# Substitutions on a Two-Helix Minibinder, Worked Round by Round

The target is Protein NO VEIN C-terminal domain-containing protein from Cyclobacterium, possibly shown here as a single domain.

Target sequence: MNDSTTNDFVNFELDGREKAIDFLNRLKFTNLASTVNPFDTFDLIGFSNKSEPCVIEVKTRNVNIDSYPDVLIEKHKFESLIQYTDLGFIPLYLCIYKDGIILFNLKNEKEKNLIVSPVDCPSTTVETKSITKKDCYFLKPSIKGTFKNETTNIT

Starting binder sequence: NIEERIEQIQEAMQRGYELQMKEAEESGEDDEELNEQLKLAEKWQKRLNKKASKKGYKVFKFKKKQ

Here is the predicted structure of the unmutated complex.
Amino acid sequence: MNDSTTNDFVNFELDGREKAIDFLNRLKFTNLASTVNPFDTFDLIGFSNKSEPCVIEVKTRNVNIDSYPDVLIEKHKFESLIQYTDLGFIPLYLCIYKDGIILFNLKNEKEKNLIVSPVDCPSTTVETKSITKKDCYFLKPSIKGTFKNETTNIT
Amino acid sequence: NIEERIEQIQEAMQRGYELQMKEAEESGEDDEELNEQLKLAEKWQKRLNKKASKKGYKVFKFKKKQ
Repeated sequence: MNDSTTNDFVNFELDGREKAIDFLNRLKFTNLASTVNPFDTFDLIGFSNKSEPCVIEVKTRNVNIDSYPDVLIEKHKFESLIQYTDLGFIPLYLCIYKDGIILFNLKNEKEKNLIVSPVDCPSTTVETKSITKKDCYFLKPSIKGTFKNETTNIT
Repeated sequence: NIEERIEQIQEAMQRGYELQMKEAEESGEDDEELNEQLKLAEKWQKRLNKKASKKGYKVFKFKKKQ
């Protein structure tokens, strides 16, 4: 009837993809679809409002947009996504925050002088207790790529 | 691995194509926007096949069977 359990990890991830689809629909994206395999290199595919094909990686962050000055992306993820430009696709990095969305065009970000920084990251498995350094890029959000939620409900 | 990336894209595009056809059938309406979106997907599938063929990789076309 009504929702009974809201504490599942799976619901958190599914909610992120649905939020991304809703957002991209408002930007007039078409032909949106999720990938079939959860370990694929991107989460969504679609066409921009200019009919350009895109692959989209979605990242949910449980903080506000202004909590950090830059947005982190692992170097291997960035480089994997950028390779789709060889096939004529634009790789987008869509970050969902508590109070909005930041959207990056990674093709444009590659034209900048990105600096690799090692960042301490835990391994992803349940039994791992190791901390490993992963190479990351820090992306600087732009005004045009930042979409804050309207706050009319807050007064 | 470029072949895996081509396969991932083809599967995702095939799924999007099928979802839009299903939406058009369920609406029972002749929607020009949906038809243009289907043609766009078909156009890009052909372009993807040409790029893969030029590099000597095997390619698949959209499957309409069944």

The structures are computed, not measured, and so is every verdict on binding, which is a prediction resting on how well a modelled interface scores.

## 1. Glu11→Arg with Val59→Thr

Glu11 lies in the binder's first helix and Val59 in a loop near its far end. What happens when the first changes from negative to positive and the second becomes polar?

The pair is predicted to bind better than the starting design, so both substitutions carry forward into the working design, the version each later round is tried on. Neither residue steadily touches the target before or after. The shifts are nearby: the binder's Ile9 and Met13 now pack on the target's Ile45, and its Arg15 hydrogen-bonds to the backbone of Thr35. The contacts do not show how the substitutions cause this.

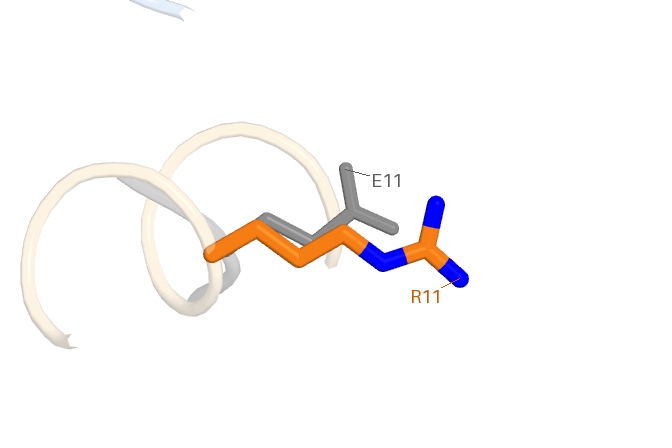
Close-up of Glu11→Arg, with the old side chain in gray, the new one in orange and no target residue close enough to be drawn. Only one of the repeated predictions is pictured each time, with dashes for its possible hydrogen bonds; the text counts only contacts that most of the models share.

## 2. Ala41→Val

Position 41 is in the binder's second helix. What does a slightly larger nonpolar side chain do there?

The calculation favors it strongly: the new design is expected to be a far stronger binder, and Val41 is kept. Alanine only grazes the target's Asn31 and Phe47, whereas valine packs against both. Its extra bulk probably fills space that alanine leaves open. That seems to outweigh two lost contacts, Arg15 with the target's Val36 and Leu48 with its Leu87.

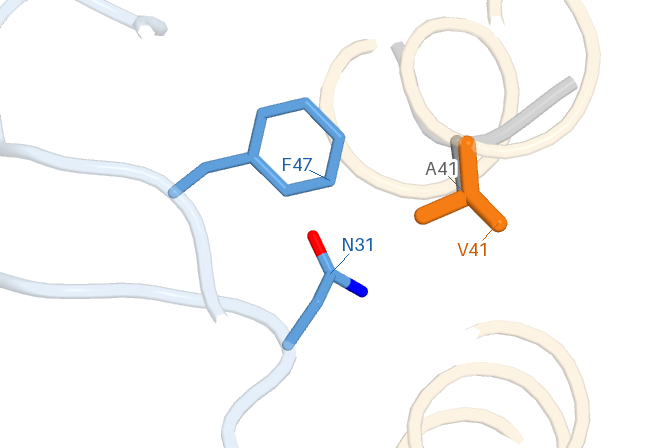
Close-up of Ala41→Val with the target's Asn31 and Phe47.

## 3. Arg5→Ser with Leu38→Met

Arg5 is near the start of helix 1, and Leu38 is in helix 2. Can a short, uncharged side chain replace the arginine while methionine replaces the leucine?

This pair is disfavored by the calculation, and the working design stays as it was. Arg5 hydrogen-bonds to the target's Ser80, Gln83 and Tyr84 and packs on the last two; Ser5 keeps only some packing on Tyr84. Serine is probably too small to replace those contacts. Leu38 has just a slight contact with Asn31, which methionine loses, but the round cannot divide the blame.

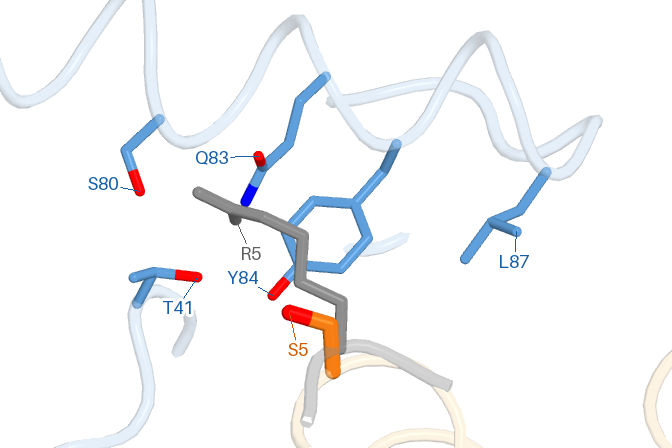
Close-up of Arg5→Ser with the target's Thr41, Ser80, Gln83, Tyr84 and Leu87.

## 4. Arg15→Trp with Trp44→Leu

Here helix 1 gains a tryptophan at position 15 while helix 2 loses one at position 44. How does the exchange fare?

It is expected to be a far weaker binder, and neither substitution is kept. Arg15 had packed on the target's Ala33 and hydrogen-bonded to the backbone of Ser34 and Thr35; Trp15 packs on Val36 instead. Trp44 had covered Phe47, Pro53, Gly88 and Phe89, and Leu44 reaches all but Gly88. A smaller, non-aromatic side chain may cover this patch less well, though the two effects are not separated.

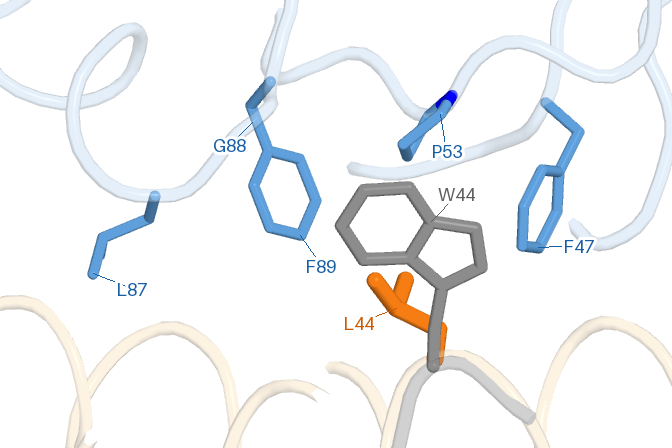
Close-up of Trp44→Leu with the target's Phe47, Pro53, Leu87, Gly88 and Phe89.

## 5. Arg5→Asn with Met13→Ile and Gly16→Ile

Three positions along helix 1 change together: one loses its charge, one swaps a flexible side chain for a branched one, and one goes from no side chain to a bulky one. Does the helix still suit the target?

The trio is predicted to bind much worse, leaving the working design in place. The model no longer places the binder reliably, so there are no new contacts to interpret. At stake were Arg5's hydrogen bonds, Met13's packing on the target's Ile45, Phe47 and Phe89, and Gly16's light touch on Asn31, Leu32 and Ala33. Added bulk at 16 may be one problem, but the round cannot single it out.

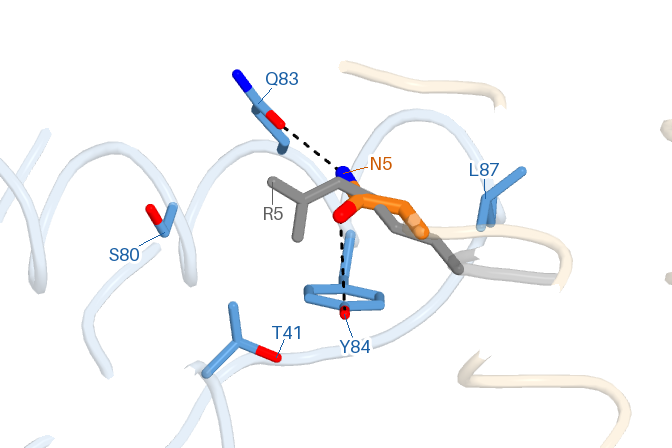
Close-up of Arg5→Asn with the target's Thr41, Ser80, Gln83, Tyr84 and Leu87.

## 6. Phe60→Met

Phe60 sits in a loop near the end of the binder. Does its aromatic ring matter to binding?

The prediction hardly moves, and Phe60 stays. Neither side chain steadily touches the target, which probably explains the indifference. One hydrogen bond elsewhere, from Gln20 to the backbone of the target's Asn31, disappears without visible cost.

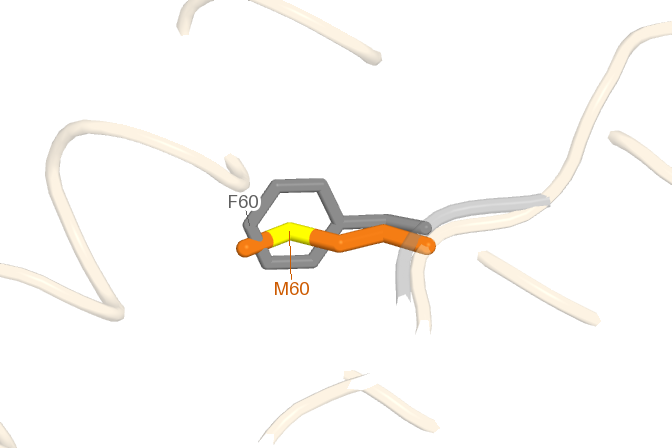
Close-up of Phe60→Met, with no target residue close enough to be drawn.

## 7. Met13→Leu with Gln37→Asn

Both substitutions, one in each helix, are conservative: nonpolar for nonpolar and amide for shorter amide. Do they add up to anything?

Taken together they leave predicted binding about level, so they are not carried forward. Leu13 holds on to the target's Ile45 and Phe47 but loses Phe89. Asn37 still packs on Thr30, and its backbone now hydrogen-bonds to Asn31. Such small gains and losses may roughly cancel.

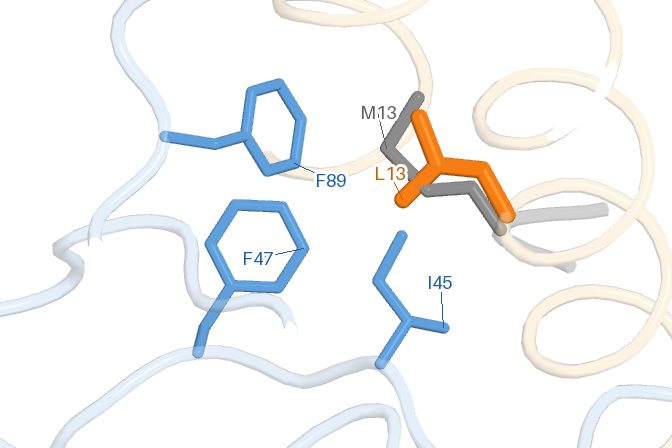
Close-up of Met13→Leu with the target's Ile45, Phe47 and Phe89.

## 8. Arg5→Gln

Position 5 now changes alone. Is a polar side chain enough, without arginine's charge and length?

Glutamine is predicted to bind worse, and Arg5 remains. The hydrogen bonds to the target's Ser80, Gln83 and Tyr84 all go, leaving only packing on Tyr84. With nothing else altered, the loss belongs to this position, and arginine's greater reach or its charge is the likely reason.

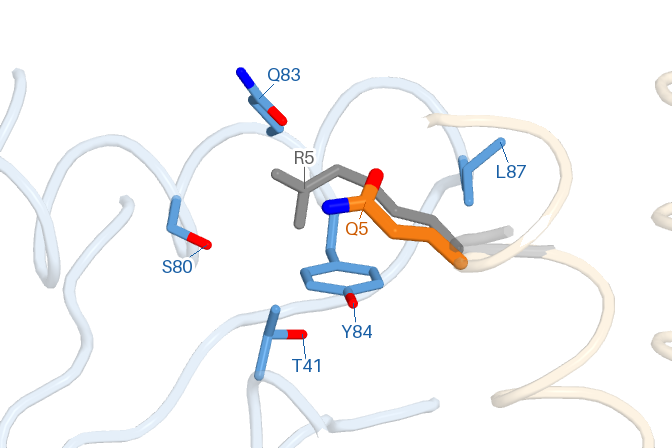
Close-up of Arg5→Gln with the target's Thr41, Ser80, Gln83, Tyr84 and Leu87.

## 9. Ile6→Val with Leu40→Ala

Each helix gives up some nonpolar bulk, a little at position 6 and more at position 40. How much can be spared?

The trimmed design is expected to be a far weaker binder, so the working design stands. Ile6 had packed on the target's Leu87, and Leu40 on Phe47 and Ser51. The model cannot settle on a dependable position for the variant, so its contacts say nothing further. Lost nonpolar surface is a plausible cause, but the two positions share it.

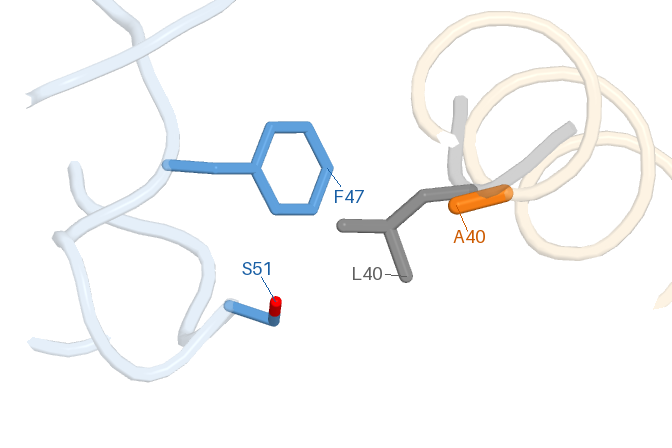
Close-up of Leu40→Ala, with the variant laid onto the earlier design's pose, and the target's Phe47 and Ser51.

## 10. Gln8→Tyr with Arg11→Gln and Lys51→Met

Helix 1 gains an aromatic ring at position 8 and loses a charge at 11, while helix 2 loses a charge at 51. What does the target make of all three?

The combination is disfavored by the calculation and is dropped. Gln8 had packed on the target's Asp40 and Phe42 and hydrogen-bonded to Thr41 and Tyr84; Tyr8 packs on the target's Asn37 instead. Arg11's faint touch on Val36 vanishes, while Met51 still packs on Leu87, as Lys51 did. The bulkier tyrosine may not fit where glutamine did, although the trio leaves that unproven.

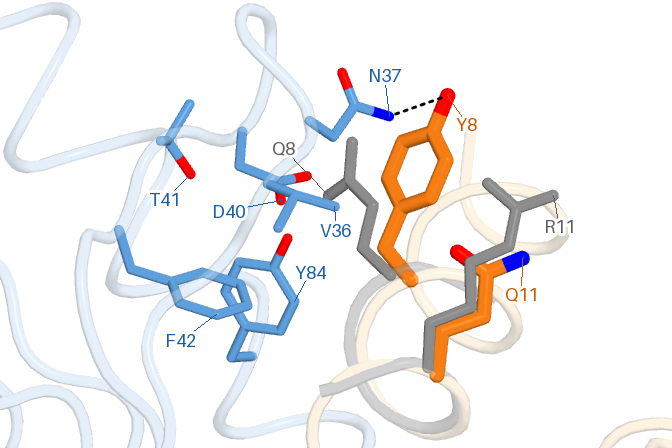
Close-up of Gln8→Tyr and Arg11→Gln with the target's Val36, Asn37, Asp40, Thr41, Phe42 and Tyr84.

## 11. Ile6→Pro with Leu40→Arg

Positions 6 and 40 return with different replacements: a proline within helix 1 and a positive charge in helix 2. Can the interface take them?

Predicted binding drops by a large margin, and both original residues stay. Again the binder has no reliable modelled placement. Proline tends to disrupt helices, and a charge suits the nonpolar surface of the target's Phe47 poorly; either could be responsible.

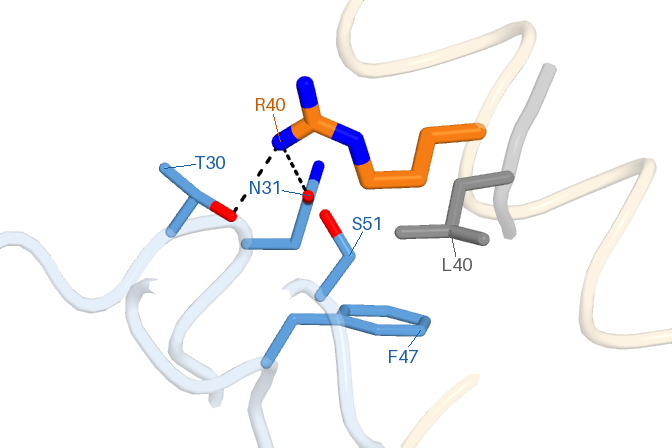
Close-up of Leu40→Arg with the target's Thr30, Asn31, Phe47 and Ser51.

## 12. Arg11→Tyr with Ala12→Gly

Two neighbors in helix 1 change, one to an aromatic residue and the other to no side chain at all. What follows?

The result is expected to be a weaker binder, so neither is adopted. Ala12 had packed on the target's Ile45, which Gly12 merely grazes. Tyr11, like the arginine before it, has no firm contact. Losing alanine's small nonpolar group may matter, but Tyr11 cannot be cleared.

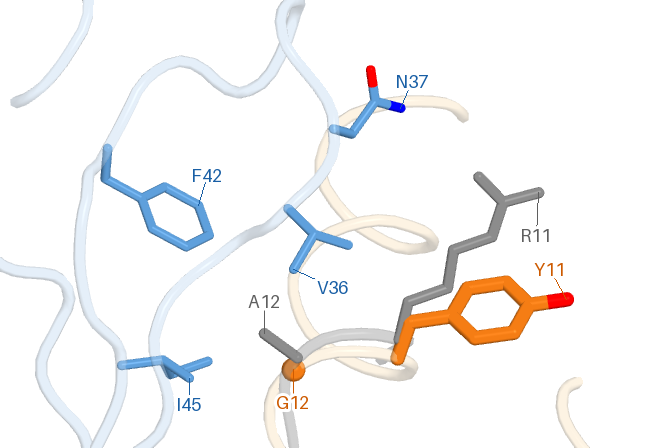
Close-up of Ala12→Gly and Arg11→Tyr with the target's Val36, Asn37, Phe42 and Ile45.

## 13. Gln20→Ser with Trp44→Leu

Leucine appears again at position 44, now alongside a shorter polar residue at position 20 in helix 1. Does the different partner change the picture?

This pair, too, is predicted to bind far worse, and the working design is untouched. Leu44 once more misses the target's Gly88 while still packing on Phe47, Pro53 and Phe89. Ser20 keeps a hydrogen bond to Asn31 but loses the packing and the bond to its backbone. The repeat makes Trp44 a stronger suspect, since its large aromatic surface is absent both times, yet it has not been tested alone.

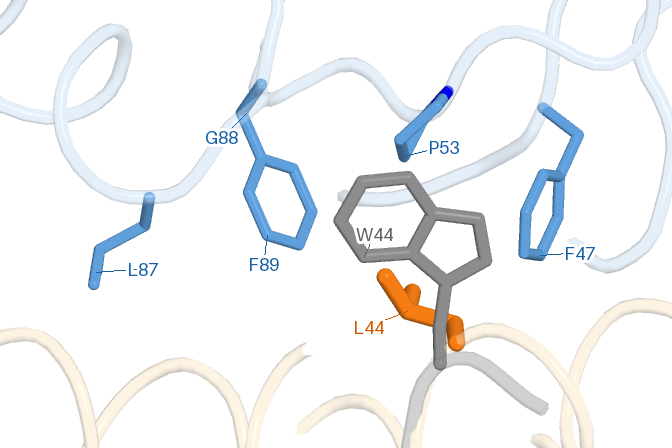
Close-up of Trp44→Leu with the target's Phe47, Pro53, Leu87, Gly88 and Phe89.

## 14. Arg5→Gln with Gln20→Lys

Glutamine is back at position 5, this time with a positive charge introduced at position 20. Is the outcome any different?

The pair is disfavored by the calculation, and both residues revert. Gln5 now manages a hydrogen bond to the target's Gln83 as well as packing on Tyr84, still less than arginine offers. Lys20 loses every steady contact with Asn31. Gln5 was unfavorable alone and probably contributes here; what Lys20 adds is unclear.

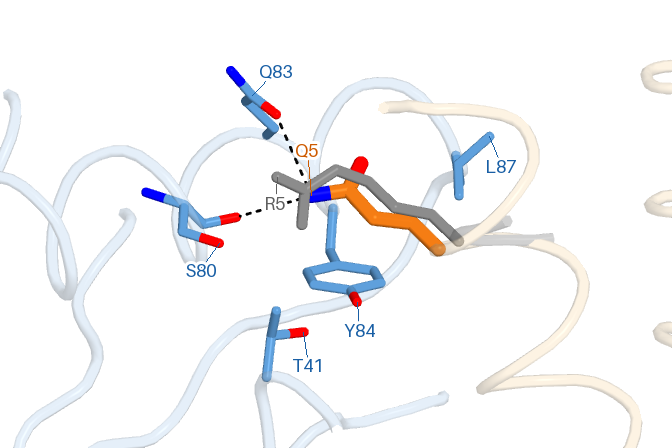
Close-up of Arg5→Gln with the target's Thr41, Ser80, Gln83, Tyr84 and Leu87.

## 15. Arg15→Phe

Position 15 changes by itself, from a charged side chain to an aromatic one. Does binding depend on the arginine?

There is little to choose between the two by prediction, and Arg15 is retained. Phe15 only brushes the target's Ala33 and Ser34, giving up the hydrogen bonds to the backbone of Ser34 and Thr35. The contacts alone do not explain why that costs so little.

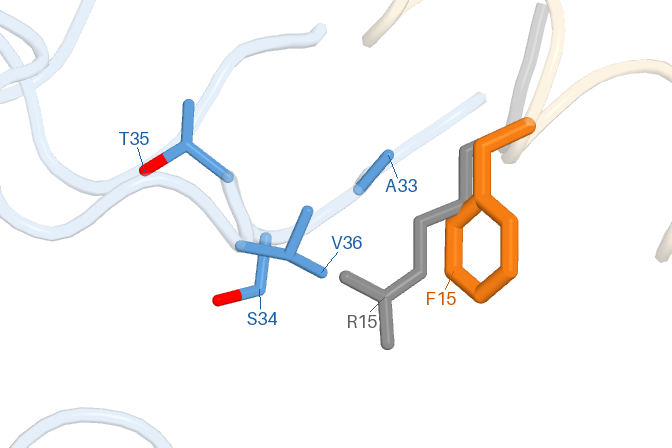
Close-up of Arg15→Phe with the target's Ala33, Ser34, Thr35 and Val36.

## 16. Ile9→Leu with Gln37→Asn

Asn37 returns, paired with a leucine in helix 1 that has the same size as the isoleucine it replaces but a different shape. Is shape enough to matter?

The pair is expected to be a stronger binder, and both substitutions join the working design. Leu9 keeps the target's Phe42, Tyr84 and Phe89, gives up Ile45 and Val55, and gains Leu87. Asn37 still packs on Thr30 and adds a backbone hydrogen bond to Asn31. Leucine's shape may suit this nonpolar pocket better, but the gain belongs to the pair.

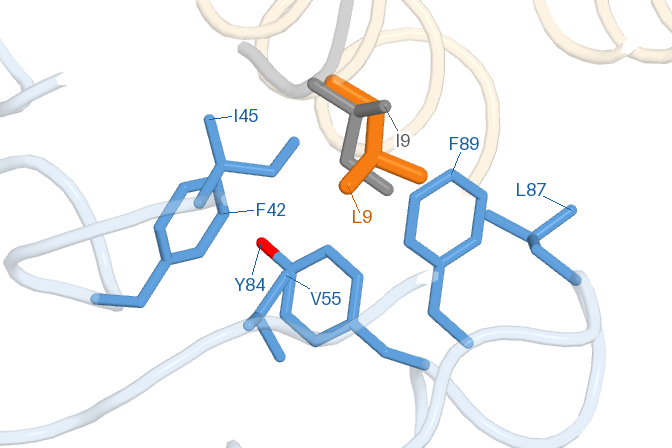
Close-up of Ile9→Leu with the target's Phe42, Ile45, Val55, Tyr84, Leu87 and Phe89.

## 17. Ile2→Glu with Met13→Leu and Gly16→Ala

Three helix 1 positions change: a nonpolar residue becomes negative, leucine returns at 13, and glycine gains the smallest of side chains. How do they do together?

They are predicted to bind better, and all three carry forward. Glu2 still packs on the target's Leu87. Leu13 keeps Ile45 and Phe47 without Phe89, and Ala16 now packs on Asn31. Ala16 may help by adding contact with little bulk, but no single substitution can claim the gain.

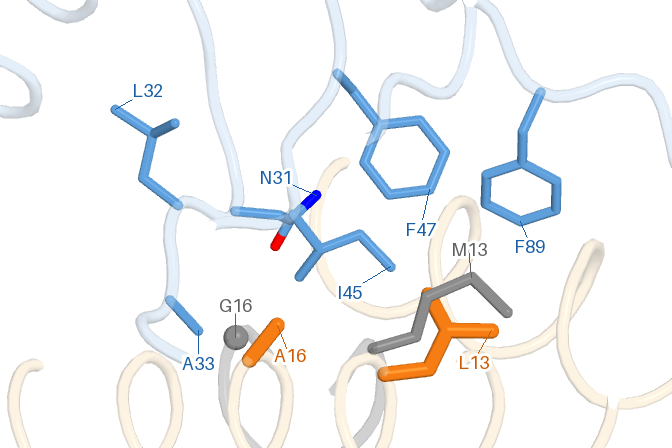
Close-up of Met13→Leu and Gly16→Ala with the target's Asn31, Leu32, Ala33, Ile45, Phe47 and Phe89.

## 18. Leu19→Asn with Glu25→Ile and Asp31→Ser

Leu19 and Glu25 are in helix 1, and Asp31 is in the loop that follows. What does this mixed set do?

The calculation sees no real difference, and the working design keeps its residues. Leu19's packing on the target's Ala33 gives way to a hydrogen bond from Asn19 to the backbone of Leu32, a trade that may come out even. The other two positions have no steady contact with the target in either form.

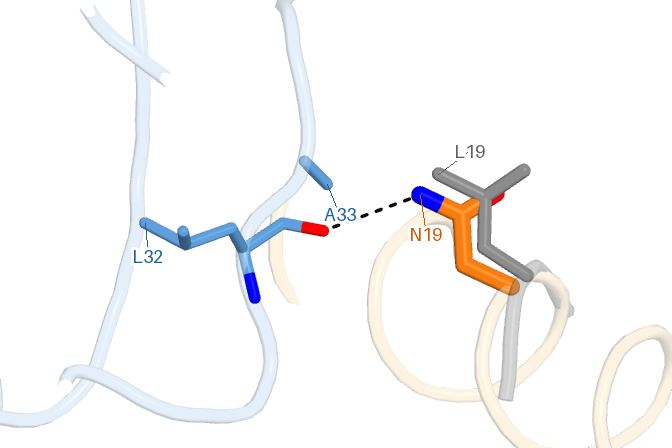
Close-up of Leu19→Asn with the target's Leu32 and Ala33.

## The design that results

The best design overall is the one formed in round 17. It is expected to be a far stronger binder than the starting design, and its interface is modelled with confidence.

Final binder sequence: NEEERIEQLQRALQRAYELQMKEAEESGEDDEELNENLKLVEKWQKRLNKKASKKGYKTFKFKKKQ

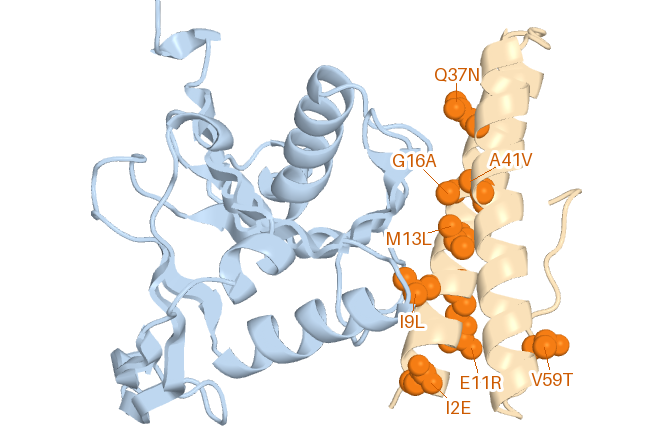
The whole final complex, with the target in pale blue, the binder in pale orange and the side chains that differ from the start as orange spheres.

## What this target wants from a binder

The predictions favor two helices laid over a largely nonpolar surface, formed by the target's Phe42, Ile45, Phe47, Leu87 and Phe89, with polar contacts around it.

The clearest lessons come from substitutions made alone. Position 41 favors valine over alanine, and position 5 favors arginine over glutamine; serine and asparagine there also appear only in weaker combinations. Positions 15 and 60 are tolerant, at least of phenylalanine and methionine respectively.

Other lessons are shared among partners. Keeping tryptophan at 44 looks wise, as does keeping nonpolar bulk at 6 and 40, where every combination tried is much weaker. Glutamine at 8 and alanine at 12 are also best left alone on present evidence. Leucine at 9 and 13, asparagine at 37 and alanine at 16 all belong to favored combinations, whereas isoleucine at 16 appears only in a failed one.

What to avoid, then, is trimming the nonpolar contacts, placing a charge at 40 or a proline at 6, and giving up Arg5. A lost hydrogen bond is not always costly, as position 15 shows, so each contact is better judged by substitution than by count.